A glutamate in the middle of an acidic loop stands out at this site, beside a hydrophobic patch built largely from helices. The target is a barstar (barnase inhibitor) domain-containing protein from an unclassified Candidatus Arthromitus, and the binder is a nanobody.

Target sequence: MEFESIVLIHRKEGRFLEEGYRIKVETCFENIKSFYEENGLVFLVLNLEEEFTDEKFDEIFEKFCYDDFDKLDVKIYPKDNEYYPTFIVEMKNNCKDVLQEKINNILELFMEKVVKIYCNDI

Starting nanobody: QVQLVESGGGLVQAGDSLTLSCAASGRTSSLTNTGWFRQHPGKEREFVASIFTPGGYTYYADSVKGRFTISRDDVKNMVYLQMNSLKPEDTAVYYCAATTRLILQFTPEDYGYWGQGTQVTVSS

Structure prediction before any mutation:
């Protein structure tokens, strides 16, 4: 089975330093806008590439459930001033195998939370 | 890329049941949502039902809720649409469609892969 992959970009002072781990992505590949490390923190930037009205755009952030990401030992929060609804996932750096598993768990949870925005029967 | 092939269409009588199948091949591991659309003569394609790969969540158009059921067989890479209590107004060409994007709106423009369509005709 073939998977897409992303490369962890190591940055210093906002500038490219070098390429790091290559991570296999099992789902939501097209929702990943960047994946980088700086000062010991790893950032995964995710968006929803759909045209929304301003009202729906705001509703997405209002209804998005941030709970359960703490169980993965990550922070997730909106990124303001983006054309598409955009989220930043922030975590501590780790070895490749731990990061590989964590990234795919994050993506699966993200998908569940997005899908549930349509469902008010939680 | 991903290829989709529908089957199971045909002519049935009102009140009958029919199962449509959609076989997916190619890079199917990247699919997030597979669904069904239908096109009545002279009309635009309309959403019928969809199923998400993670979690298996389903979503239905109001016109088919309670009568149609979408399901997935991950081993066979198949998606099924079970259509019960069929009515003449269900007569249409049914299309399987799939996407690799995580979407919140089920419009034809959000789906990148399409099957050829299968005709369902429900006679009174």
């Amino acid at each position: 089975m073939e998977f897409e992959s992303i490369v962890l970009i190591h940055r210093k002072e906002g500038r490219f330093l070098e390429e790091g781990y290559r991570i296999k992505v099992e789902t939501c590949f097209e929702n990943i806008k960047s994946f980088y490390e700086e000062n010991g923190l790893v950032f995964l930037v995710l968006n929803l590439e759909e045209e929304f009205t301003d009202e729906k755009f705001d509703e997405i952030f209002e209804k998005f459930c941030y709970d359960d990401f703490d169980k993965l030992d990550v922070k997730i929060y909106p990124k303001d001033n983006e054309y598409y609804p955009t989220f930043i996932v922030e975590m501590k750096n780790n070895c490749k195998d731990v990061l590989q598993e964590k990234i795919n768990n994050i993506l699966e949870l993200f998908m569940e939370k997005v899908v549930k925005i349509y469902c008010n029967d939680i | 890329q991903v290829q989709l092939v529908e089957s199971g269409g045909g002519l049935v009588q009102a009140g009958d049941s029919l199962t449509l199948s959609c076989a997916a091949s190619g890079r199917t591991s990247s699919l997030t949502n597979t669904g069904w659309f239908r096109q009545h003569p002279g009309k635009e394609r309309e959403f019928v039902a969809s199923i998400f790969t993670p979690g298996g969540y389903t979503y239905y158009a109001d016109s088919v809720k309670g009568r149609f059921t979408i399901s997935r067989d991950d081993v066979k890479n198949m998606v099924y649409l079970q259509m019960n209590s069929l009515k003449p107004e269900d007569t249409a060409v049914y299309y399987c469609a799939a996407t690799t994007r995580l979407i919140l709106q089920f419009t034809p423009e959000d789906y990148g892969y399409w099957g050829q369509g299968t005709q369902v005709t429900v006679s009174s």

All structures and binding effects here are computed, with nothing measured at the bench. Numbering runs sequentially along each chain, without an antibody scheme. The glutamate is the target's E50. The nanobody's CDR3 spans that loop and the neighbouring patch, while CDR2 lies along the target helix bearing M111 and V115.

The first candidate carries R101N in CDR3, where the arginine rests against the target's E30 and hydrogen-bonds to the backbone of E49. It is a poorer predicted binder, so the starting design remains the incumbent. The variant has no reliable placement on the target; asparagine is probably too short to reach E49, and it gives up a positive charge in acidic surroundings.

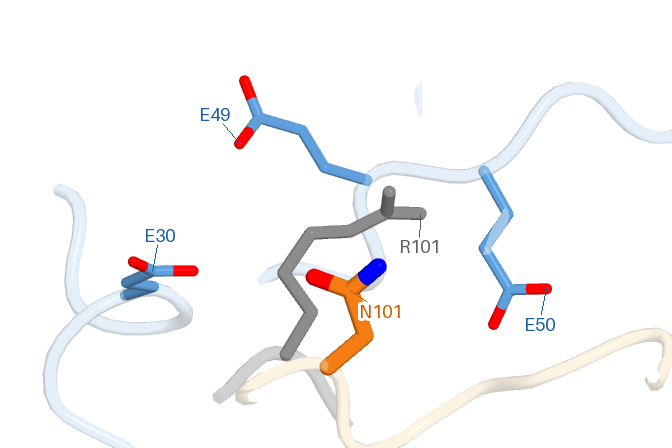
R101N laid onto the earlier pose near target E30, E49 and E50, with the old side chain gray, the new one orange and target residues blue. Here and below, any dashes link polar atoms that lie close in one sampled model; a bond that most other predictions lack is treated as absent in the text.

In CDR2, F52Y adds a hydroxyl to a binder ring that sits on the target's V115. Predicted binding is stronger, and this candidate becomes the incumbent. The tyrosine keeps V115 and also reaches target C119, which may outweigh the loss of a hydrogen bond from binder S29 to the backbone of target E2.

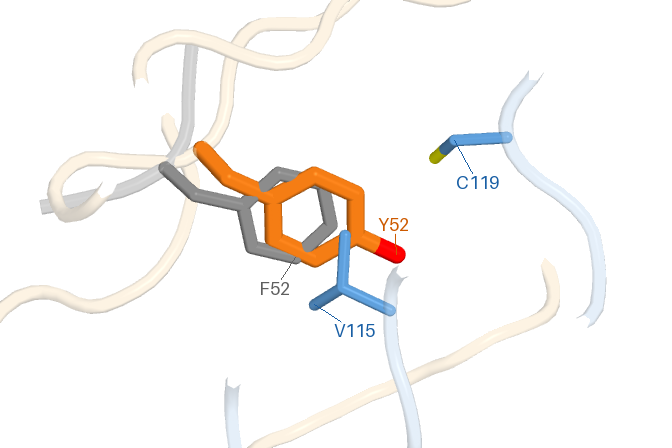
F52Y beside target V115 and C119.

P54V replaces a nearby CDR2 proline that leans on the target's M111. Predicted binding is essentially unchanged, and the proline stays. Valine covers target E112 and V115 as well as M111, and the backbone of binder R101 gains a hydrogen bond to target E30. However, binder R27 loses a salt bridge to target E2, so the changes may cancel.

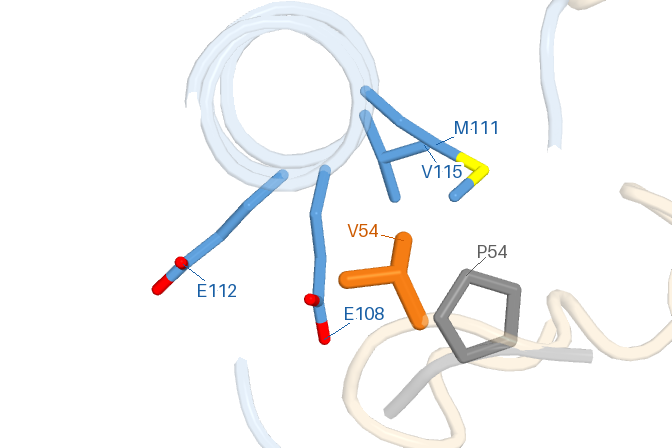
P54V with target E108, M111, E112 and V115.

Y52L puts an aliphatic side chain where the binder's tyrosine meets target V115 and C119. This gives a poorer predicted binder than the incumbent. Its bound geometry is uncertain, but hydrophobicity alone seems an inadequate substitute for the reach and flat face of a ring.

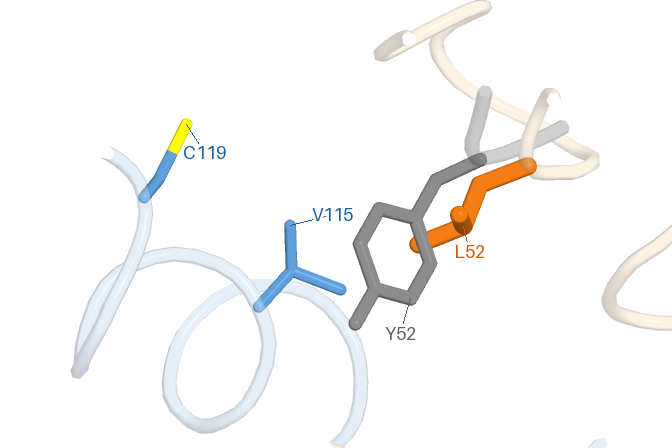
Y52L next to target V115 and C119.

The CDR3 mutation L102S alters a leucine nestled among the target's C28, L48, F110, M111 and V114, its backbone hydrogen-bonded to N31. Predicted binding is far weaker. No convincing complex emerges, presumably because a small polar serine leaves this hydrophobic pocket unfilled.

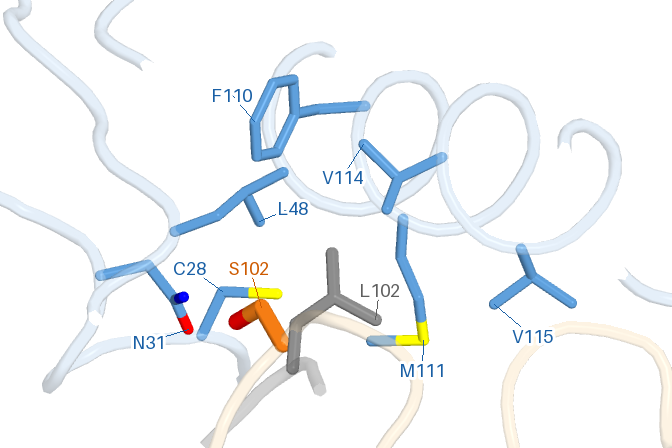
L102S overlaid on the earlier pose, among target C28, L48, F110, M111 and V114.

Q105L changes a CDR3 glutamine that lies against the target's own F52 and hydrogen-bonds to the E51 backbone, while its main chain bonds to E50. The candidate is a much poorer predicted binder and cannot be placed with confidence. Leucine could in principle pack against the ring, but it lacks the amide that likely secures this polar loop.

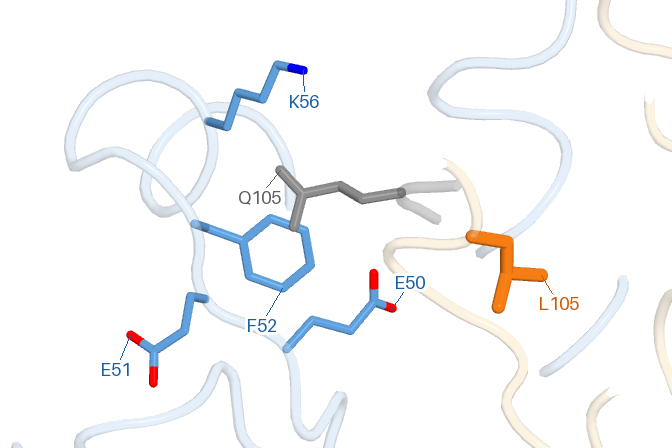
Q105L superposed on the earlier pose, with target E50, E51, F52 and K56.

With Y52K, a lysine replaces the binder ring touching target V115 and C119. Predicted binding weakens sharply. There is no dependable structure to inspect, though a flexible, charged side chain is plausibly a bad match for these nonpolar partners.

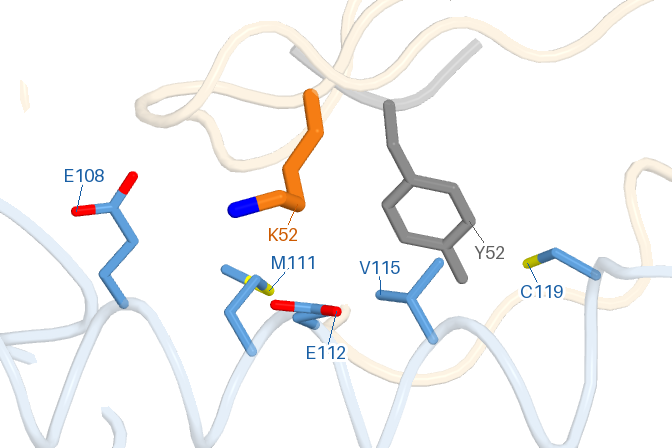
Y52K with target E108, M111, E112, V115 and C119.

L102R substitutes arginine for the binder leucine in the pocket around target C28, F110 and M111. The result is a far poorer predicted binder, with no well-defined binding mode. Burying a long, charged side chain among hydrophobic residues is the likely cost.

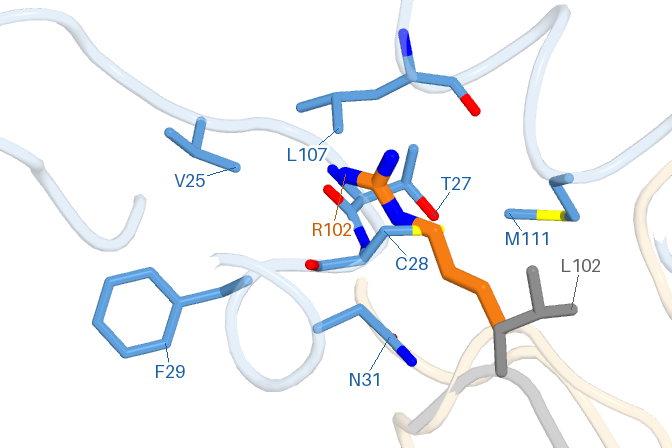
L102R set onto the earlier pose near target T27, C28, F29, N31, L107 and M111.

Y52N exchanges the CDR2 tyrosine, still on target V115 and C119, for a short amide. Predicted binding is much weaker, and the incumbent keeps its tyrosine. The docking is again uncertain, but the series suggests that this surface prefers an aromatic ring, and that hydrophobic leucine does less harm than lysine or asparagine.

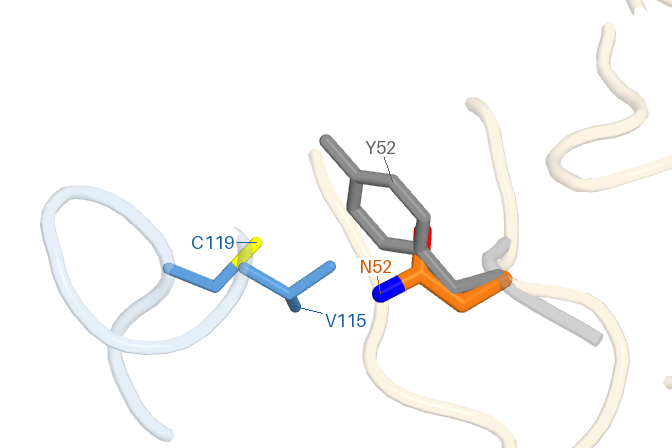
Y52N placed on the earlier pose beside target V115 and C119.

D110N removes the charge from a CDR3 aspartate lying close to the target's E50. This candidate is a far better predicted binder and takes over as incumbent, carrying F52Y+D110N. The asparagine settles against E50, and binder Q105 gains a hydrogen bond to that same glutamate. Since size hardly changes, relief of repulsion between carboxylates is the natural interpretation.

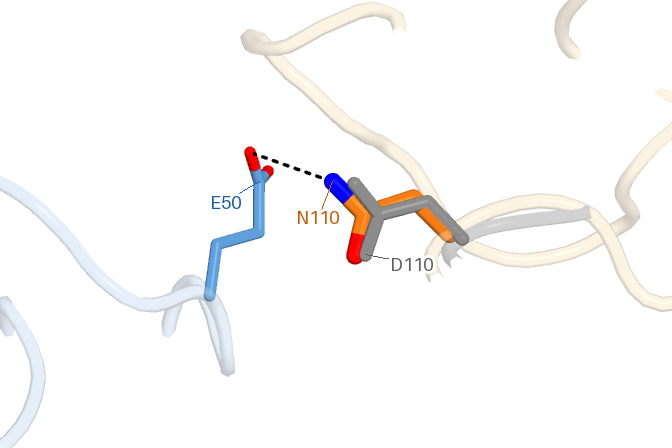
D110N alongside target E50.

On this background, P54V again replaces the binder proline resting on target M111. Predicted binding is stronger, and the incumbent becomes F52Y+P54V+D110N. As before, valine extends to target E112 and V115, and the binder's R101 backbone bonds to target E30. Binder L104 loses touch with target I117, but no salt bridge is sacrificed this time, which may be why the added packing now pays.

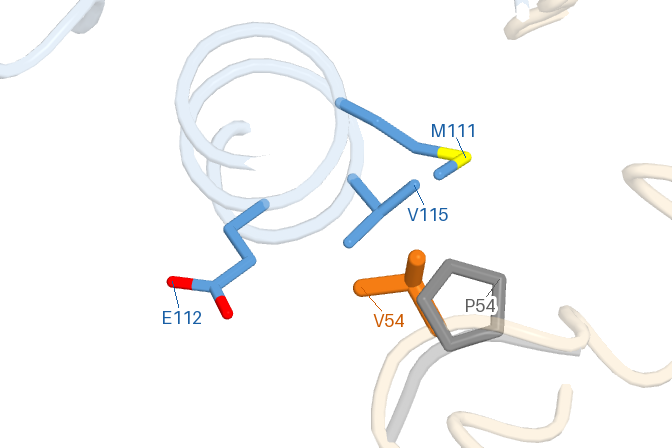
P54V against target M111, E112 and V115.

L102W brings a large aromatic into the pocket where the binder's leucine contacts target C28, L48, F110, M111 and V114. It makes a much poorer predicted binder. Tryptophan retains those partners and adds packing against N31 and V115, yet binder V54 loses target E112 and the R101 backbone loses its bond to target E30. The bulk probably pushes neighbouring parts of the interface out of position.

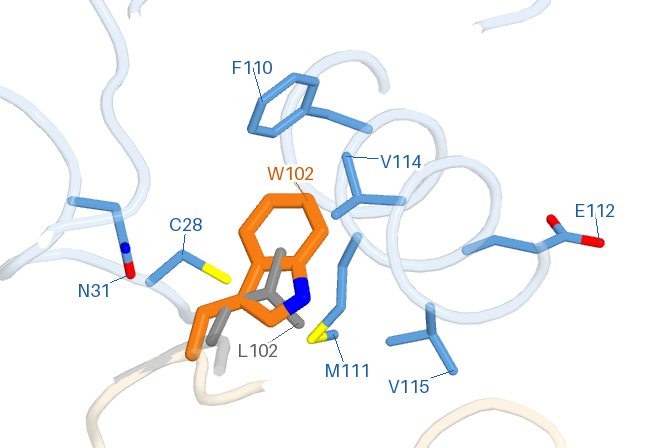
L102W amid target C28, N31, F110, M111, V114 and V115.

In CDR2, Y57I replaces a tyrosine lying across the target's V115, K116 and C119. Predicted binding holds about level, and the incumbent stands. Isoleucine keeps V115 and K116, while binder Y59 picks up C119 through packing and a hydrogen bond to its backbone, apparently compensating for the missing ring.

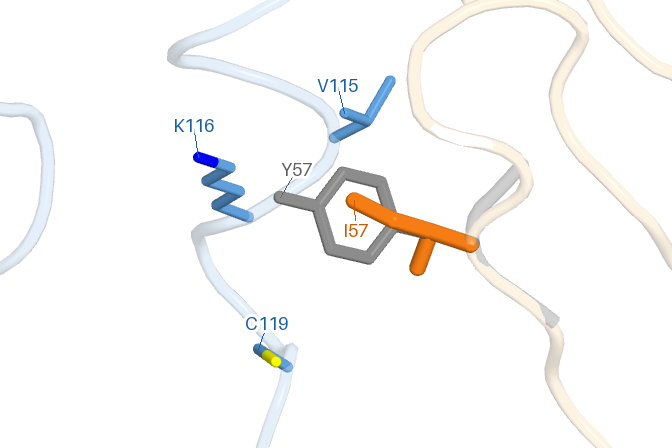
Y57I with target V115, K116 and C119.

N110R introduces a positive charge where the binder's asparagine now only grazes target E50. Predicted binding is far weaker. The arginine does lie against E50, and it hydrogen-bonds to the target's E49 backbone, but binder R101 loses its own bond there. The arginines may compete for one spot, so a compact neutral residue seems to suit this position better than either aspartate or arginine.

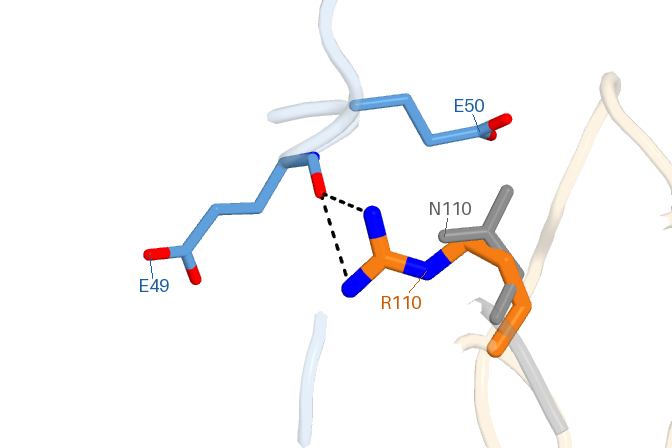
N110R near target E49 and E50.

L104F enlarges a CDR3 leucine tucked among the target's F52, I60, V114 and Y118, with a main-chain hydrogen bond to E50. The candidate is a far poorer predicted binder. The phenylalanine adds packing on E50 and a backbone bond to Y118 but loses I60, while binder T100 and R101 lose their hydrogen bonds to target E30, and R101 its bond to E49. The ring probably cannot seat as leucine does, and shifts the loop.

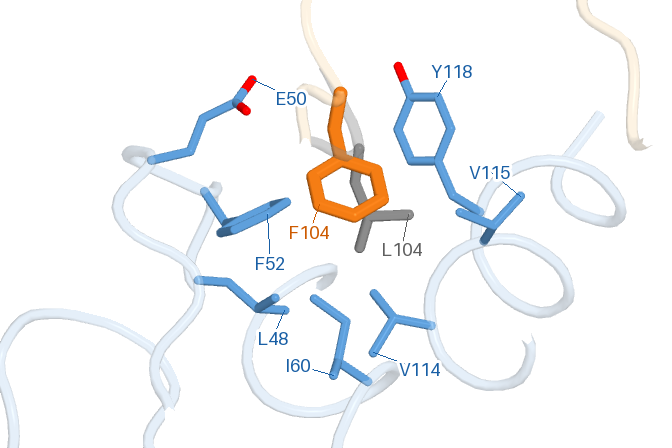
L104F surrounded by target E50, F52, I60, V114 and Y118.

The best design overall is F52Y+P54V+D110N, a far better predicted binder than the start, with a confidently modelled interface.

Its sequence: QVQLVESGGGLVQAGDSLTLSCAASGRTSSLTNTGWFRQHPGKEREFVASIYTVGGYTYYADSVKGRFTISRDDVKNMVYLQMNSLKPEDTAVYYCAATTRLILQFTPENYGYWGQGTQVTVSS

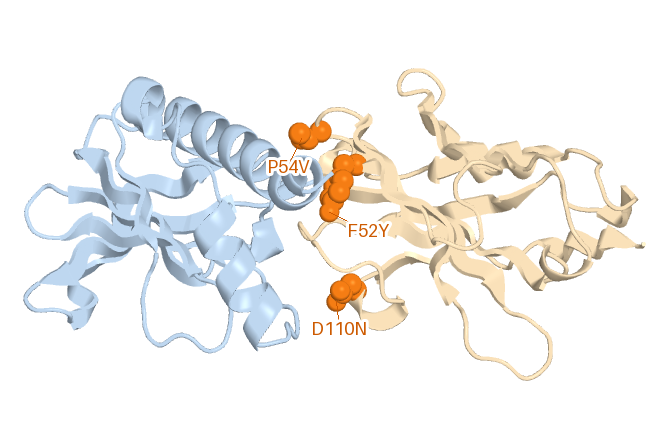
The whole final complex, with the target pale blue, the binder pale orange and side chains that differ from the start as orange spheres.

Against this target, the predictions favor a CDR3 that places leucines at 102 and 104 in the hydrophobic patch. Fit appears to matter more than added contact: larger aromatics are costly at both positions, as are serine and arginine at 102. Around that core they favor binder R101 and Q105, whose side chains hydrogen-bond to the backbone of the acidic loop, and a small neutral amide at 110, avoiding both an acid beside target E50 and another arginine beside binder R101.

In CDR2, they favor an aromatic at 52, with tyrosine the best tried, over aliphatic, charged or small polar residues. Valine at 54 spreads across the target helix, though its predicted benefit appears only with N110 in place. Binder position 57 is more forgiving, accepting tyrosine or isoleucine about equally.